Reading the interface between a minibinder and a winged helix regulator

The surface this binder covers combines small nonpolar side chains, serines and positively charged residues, many of them on helices. It belongs to the target, a bacterial winged helix-turn-helix transcriptional regulator. All structures and binding outcomes here come from computation, not measurement.

Target sequence: MLDEQEINRLAETFKVLGDPTRIKILSALATEELCVCDLAAALELSVSAVSHQLRVLKGARLVKYRREGKNIFYSLDDEHVISLFRLALEHVRHN

Starting binder, 91 residues: SLNFLSIVKEAEDVAKNPKDLAVEDQGDIFLVFYNFLDRDLGKNPDVAEPIAQVSKMVSELAKEGKEFTEKDGKEMLKYLKILKKAFKKQQ

Predicted structure:
Amino acid sequence: MLDEQEINRLAETFKVLGDPTRIKILSALATEELCVCDLAAALELSVSAVSHQLRVLKGARLVKYRREGKNIFYSLDDEHVISLFRLALEHVRHN
Amino acid sequence: SLNFLSIVKEAEDVAKNPKDLAVEDQGDIFLVFYNFLDRDLGKNPDVAEPIAQVSKMVSELAKEGKEFTEKDGKEMLKYLKILKKAFKKQQ
């Protein structure tokens, strides 16, 4: 049985995942590490829109970043997030 | 589409109303702007001083706890006007 803290955190995670723009970002990050510039170009969104969504995803521990010189590169937070995304996608594709 | 003029517009919007966006979002916008600035105007000697000043302001904004003030916004707008004009002249 999940405790209350686990229930609340899990619900929040799914709430954050329930956005098409955030799903597009996660999909792009599932294949490689990308900066805000790359994500904005790939998704045809403004830098401000992508930056906001990355901040929401980071707060939910779905993405992480590392700094390299003047660039910040984002990736999925860990292999559990990658697996969660891929299992959800498999489910959606199955009849 | 993301290009020099589109990122200049986002930078202008931040500079006009810096309190409308979280500091992290402001930082991301100006970092992307600086990368385009360096790439597209970095070798133009006519704007070397404005580029140096923008680089300085962006570096200060990247420091933890630094906020982009309305005064910083007014100064940035002066440079954005110069840099936008120089970019269009190059086209």
């Amino acid at each position: 049985m999940l405790d209350e803290q686990e229930i609340n955190r899990l619900a929040e995670t799914f709430k954050v995942l329930g956005d098409p723009t955030r799903i597009k970002i996660l999909s792009a990050l599932a294949t490689e590490e990308l900066c805000v510039c790359d994500l904005a170009a790939a998704l045809e969104l403004s830098v401000s829109a992508v930056s906001h969504q990355l901040r929401v995803l980071k707060g939910a521990r779905l993405v992480k970043y590392r700094r390299e010189g003047k660039n910040i590169f984002y990736s999925l937070d860990d292999e559990h997030v990658i697996s969660l995304f891929r299992l959800a996608l498999e489910h959606v594709r199955h009849n | 589409s993301l290009n020099f003029l589109s990122i200049v517009k986002e930078a202008e919007d931040v500079a006009k109303n810096p309190k409308d966006l979280a500091v992290e979002d402001q930082g991301d916008i100006f970092l992307v702007f600086y990368n385009f600035l360096d790439r597209d105007l970095g070798k133009n000697p006519d704007v070397a001083e404005p580029i140096a000043q923008v680089s300085k302001m962006v570096s200060e904004l990247a420091k933890e706890g630094k906020e982009f003030t309305e005064k910083d916004g007014k100064e940035m707008l002066k440079y954005l006007k110069i840099l936008k004009k120089a970019f269009k002249k190059q086209q």

The binder meets the target mainly through its second helix. Each variant makes substitutions in the parent, meaning the best binder so far, and is compared with it.

Q: Does changing Asp28 to Phe and Ile29 to Arg make the association less stable?

A: Yes, it is predicted to be far less stable. In the parent's second helix, Asp28 hydrogen-bonds to target Ser51 and Ile29 rests against target Ser48. The variant has no reliable placement, perhaps because the larger side chains crowd these serines.

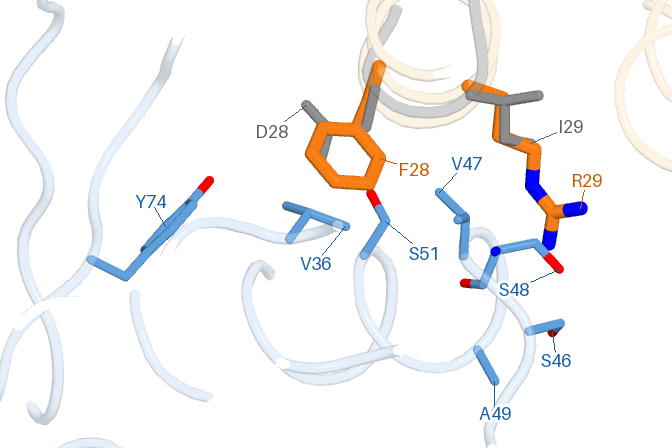
Asp28 to Phe and Ile29 to Arg, overlaid on the parent's pose, with old side chains gray, new ones orange and target residues, including Ser48 and Ser51, blue. The close-ups each come from a single predicted structure, whose polar contacts are dashed; only those that persist from model to model count as bonds in the text.

Q: Is the variant with Asp25 to Glu and Asp28 to Leu worse at binding than the parent?

A: No, the predictions are comparable, and the parent stays. Glu25 keeps the salt bridge to target Arg55 and hydrogen-bonds to target His52 instead of Ser51. Leu28 trades its hydrogen bond for contact with target Val36 and Ile72, so gains and losses may cancel.

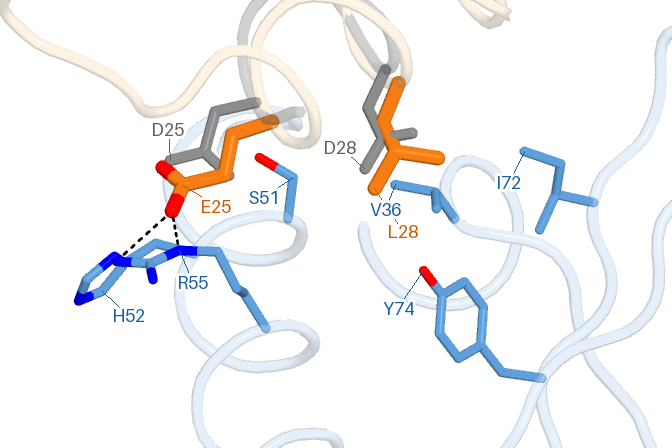
Asp25 to Glu and Asp28 to Leu, with target Val36, Ser51, His52 and Arg55.

Q: What do Asn35 to Leu and Phe36 to Val do to predicted binding?

A: Decline, and a large one. In the parent, these second-helix residues only graze target Asn71 and Cys37, respectively. Such light contacts do not explain why the variant lacks a dependable bound structure.

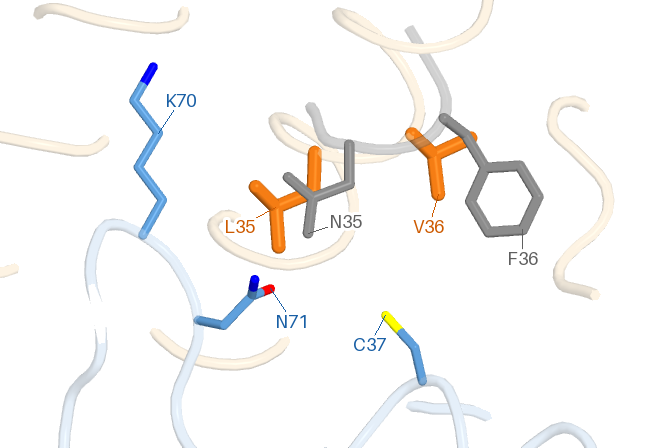
Asn35 to Leu and Phe36 to Val, near target Cys37, Lys70 and Asn71.

Q: Could Asp25 to Tyr with Ile29 to Val boost affinity?

A: No, the pair is predicted to reduce it, and the binder's position becomes uncertain. Tyrosine cannot replace Asp25's salt bridge to target Arg55, which may matter more than shortening the side chain against target Ser48.

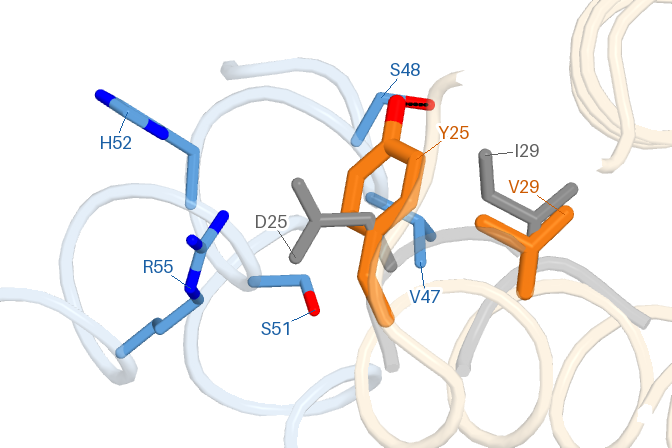
Asp25 to Tyr and Ile29 to Val, near target Ser48, Ser51 and Arg55.

Q: Better, worse or tie: which tag fits Asp28 to His with Tyr34 to Leu?

A: Better, by a large predicted margin, and both substitutions enter the new parent. His28 keeps the hydrogen bond to target Ser51, adds one to target Tyr74, and lies against that tyrosine and target Val36. Leu34 loses Tyr34's contact with target Lys70. A ring that both packs and hydrogen-bonds plausibly suits this partly polar site, though the two substitutions are not separated here.

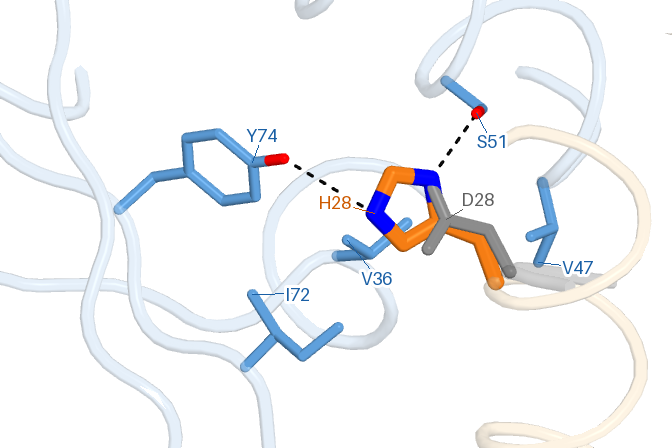
Asp28 to His, with target Val36, Ser51 and Tyr74.

Q: Does changing Asp25 to Ser and His28 to Asn destabilize the association?

A: Yes, the modelled association is much less stable. Ser25 only brushes target Ser51 and His52, with no bridge to target Arg55. Asn28 still reaches target Val36 and Ser51 but loses target Tyr74. Either loss could contribute.

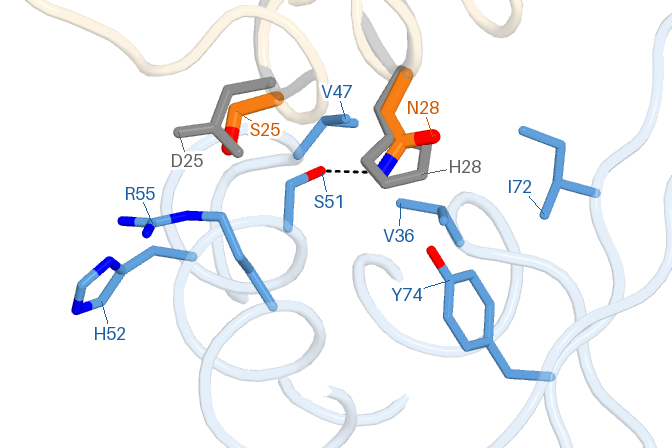
Asp25 to Ser and His28 to Asn, with target Ser51, Arg55 and Tyr74.

Q: Is the His28 to Ser variant worse at binding than the parent?

A: Yes, it is predicted to be worse. Serine retains the hydrogen bond to target Ser51 but reaches neither Val36 nor Tyr74 on the target. This suggests that histidine's wider reach matters.

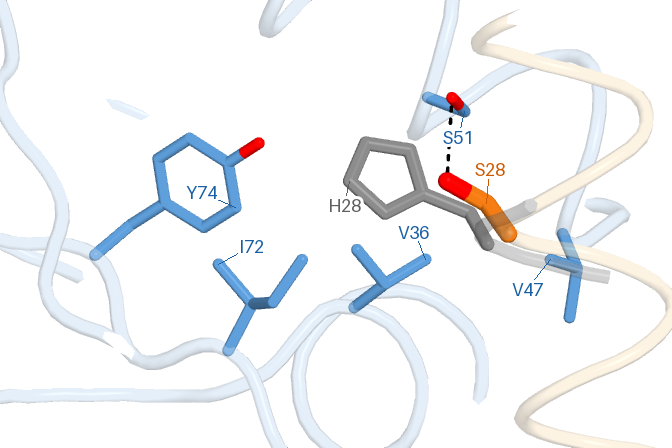
His28 to Ser, with target Val36, Ser51 and Tyr74.

Q: What verdict describes the predicted effect of Val32 to Tyr?

A: Decline, a steep one. In the parent's second helix, Val32 nestles against target Cys37 and Val47. Tyrosine is probably too large for that nonpolar spot, and no convincing complex emerges.

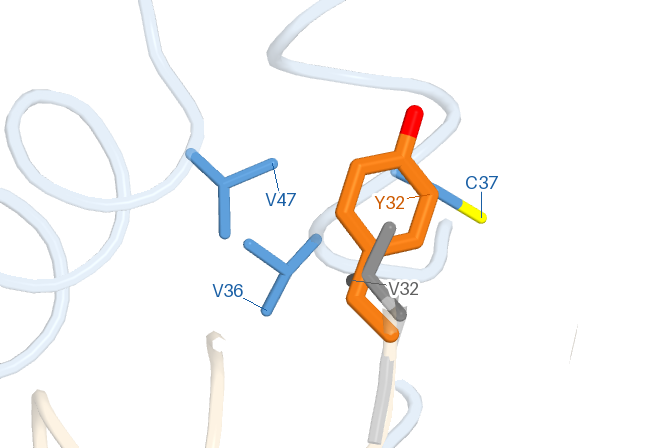
Val32 to Tyr, beside target Val36, Cys37 and Val47.

Q: Could Ile29 to Val alone strengthen binding?

A: No, computed binding stays about level, and the parent keeps Ile29. Both side chains touch target Val47 and Ser48, so isoleucine's extra carbon seems dispensable. This points to Tyr25 as the likelier problem in the earlier pairing, although the parent differs.

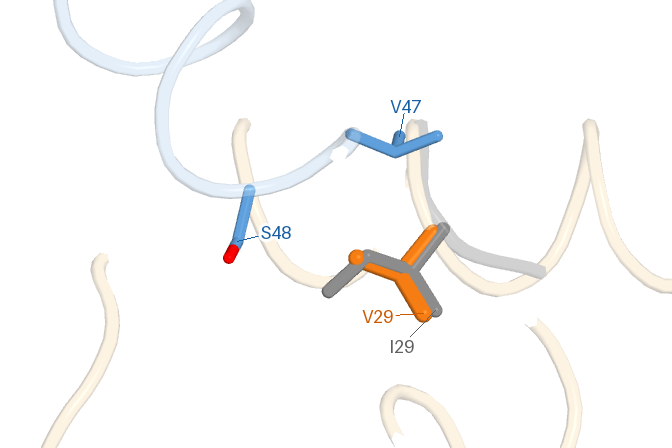
Ile29 to Val, beside target Val47 and Ser48.

Q: Is Leu21 to Phe with Ala62 to Val better, worse or a tie?

A: Better in the prediction, and both are carried forward. In a binder loop, Phe21 only skims target Ser48, where leucine sits more closely. In the third helix, Val62 reaches target Arg67, where alanine has no lasting contact. Binder Glu10 also loses a hydrogen bond to target Ser48, so the contacts do not clearly explain the gain.

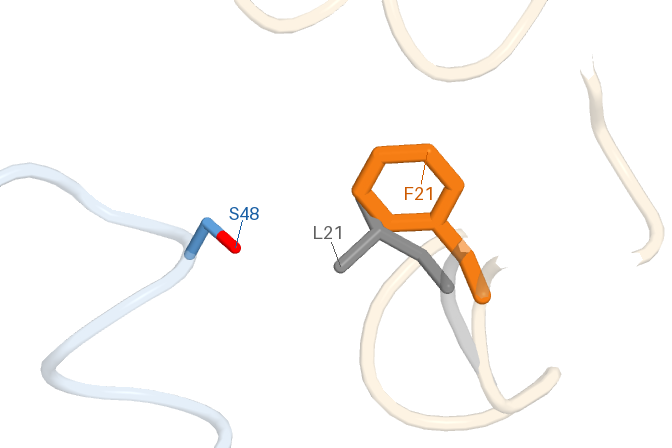
Leu21 to Phe, beside target Ser48.

Q: Do Glu24 to Leu and Leu31 to Pro make the complex less stable?

A: Yes, predicted stability falls sharply, leaving no trustworthy placement. The parent's Glu24 forms a salt bridge with target Lys58 and a hydrogen bond with target Tyr74, neither possible for leucine's side chain. Leu31 leans on target Lys70 and Ile72, and proline there may also distort the second helix.

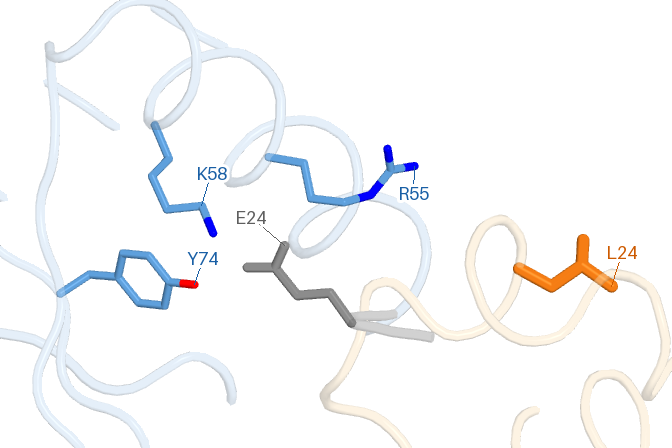
Glu24 to Leu, overlaid on the parent's pose, with target Arg55, Lys58 and Tyr74.

Q: Does the variant with His28 to Asn and Val32 to Trp bind worse than the parent?

A: Yes, far worse by prediction, with no settled binding arrangement. Asparagine probably forfeits histidine's contact with target Tyr74 again, while tryptophan, like tyrosine, may overfill the space beside target Cys37 and Val47.

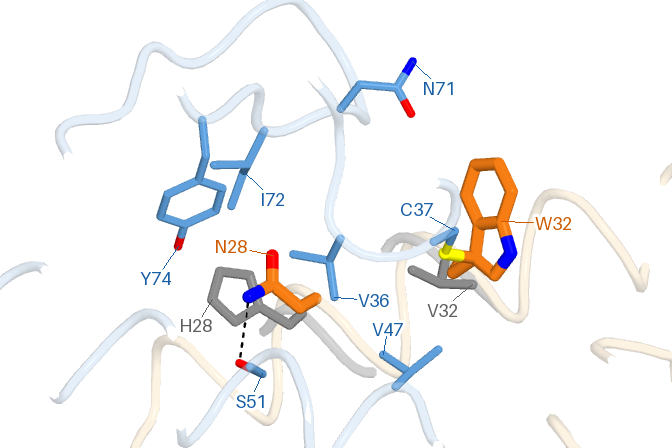
His28 to Asn and Val32 to Trp, with target Cys37, Val47, Ser51 and Tyr74.

Q: What follows for binding from Asp25 to Ser alone?

A: Decline, predicted to be severe. Asp25 hydrogen-bonds to target Ser51 and pairs with target Arg55, whereas the serine variant cannot be placed reliably. Since the variant with glutamate here holds level, the negative charge appears important.

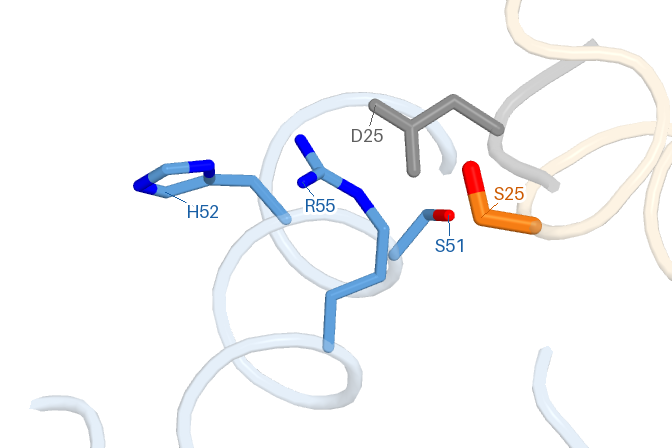
Asp25 to Ser, overlaid on the parent's pose, with target Ser51, His52 and Arg55.

Q: Could Ala22 to Glu with Ile29 to Asn raise affinity?

A: No, expected affinity drops greatly, and the variant's contacts are uncertain. The parent's loop residue Ala22 sits against target Arg55, and Ile29 covers target Val47 and Ser48. Glutamate may not fit despite its complementary charge, or polar asparagine may suit the valine poorly.

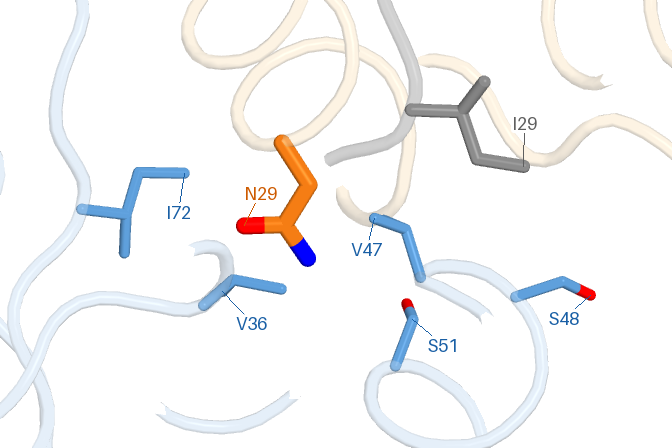
Ile29 to Asn, overlaid on the parent's pose, with target Val47 and Ser48.

Q: Which tag suits Glu10 to Thr with Ala22 to Met: better, worse or tie?

A: Worse, by a wide computed margin, with no dependable complex. From the first helix, Glu10 hydrogen-bonds to the backbone of target Val47 and Ser48. Threonine is probably too short to do so, and methionine may crowd target Arg55 where alanine fits.

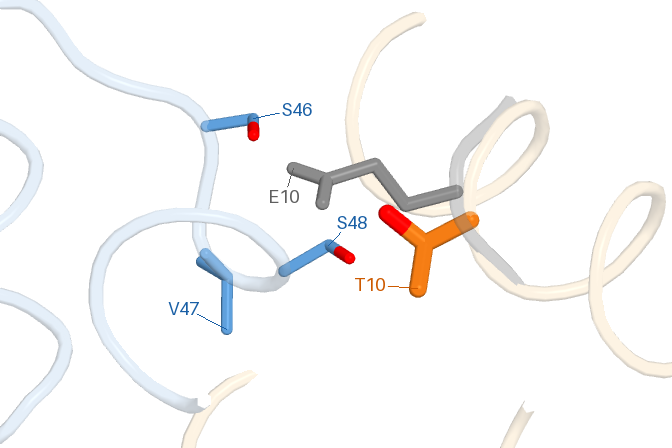
Glu10 to Thr, overlaid on the parent's pose, with target Ser46, Val47 and Ser48.

Q: Does Lys63 to Asp make the association less stable?

A: No, it is predicted to become more stable, and the substitution is kept. Lys63, in the third helix, has no persistent target contact, but Asp63 forms a salt bridge with target Arg67, plausibly turning repulsion into attraction. Binder Val62 loses its contact with that arginine, while binder Asn35 gains a hydrogen bond to the backbone of target Lys70.

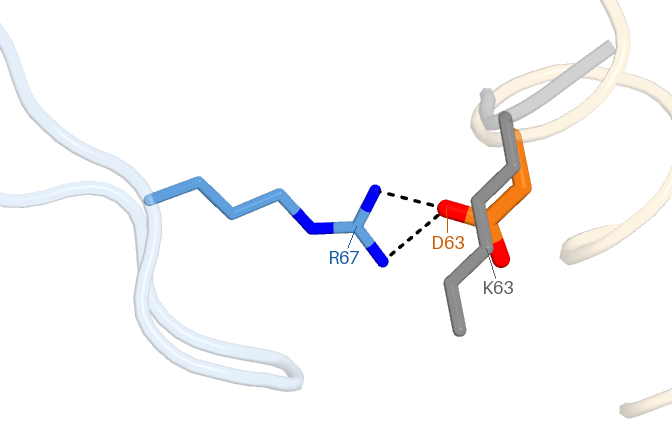
Lys63 to Asp, beside target Arg67.

This variant is the best overall, with a confidently modelled interface and far better predicted binding than the start. It carries Leu21 to Phe, Asp28 to His, Tyr34 to Leu, Ala62 to Val and Lys63 to Asp.

Final binder: SLNFLSIVKEAEDVAKNPKDFAVEDQGHIFLVFLNFLDRDLGKNPDVAEPIAQVSKMVSELVDEGKEFTEKDGKEMLKYLKILKKAFKKQQ

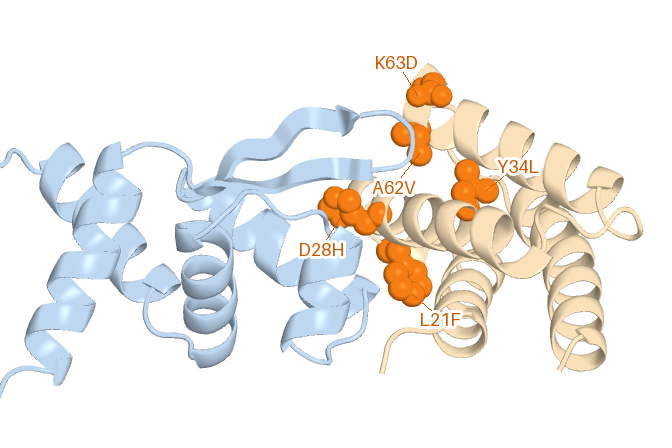
The whole final complex, with the target pale blue, the binder pale orange and side chains that differ from the start as orange spheres.

For this target, the predictions favor acidic binder residues facing its positive charges: Asp25 at target Arg55, Asp63 at target Arg67 and, on less direct evidence, Glu24 at target Lys58. At binder position 28 they favor histidine, which packs while hydrogen-bonding to target Ser51 and Tyr74. Around target Val47 they favor modest nonpolar side chains, Ile or Val at binder position 29 and Val at 32, with binder Glu10 reaching the target backbone.

They disfavor losing the charge at binder position 25, shrinking His28 to serine and placing a large ring at 32. Proline at 31, polar residues at 29, larger residues at 22 and replacing Asn35 and Phe36 also look risky, though each is seen only in paired substitutions.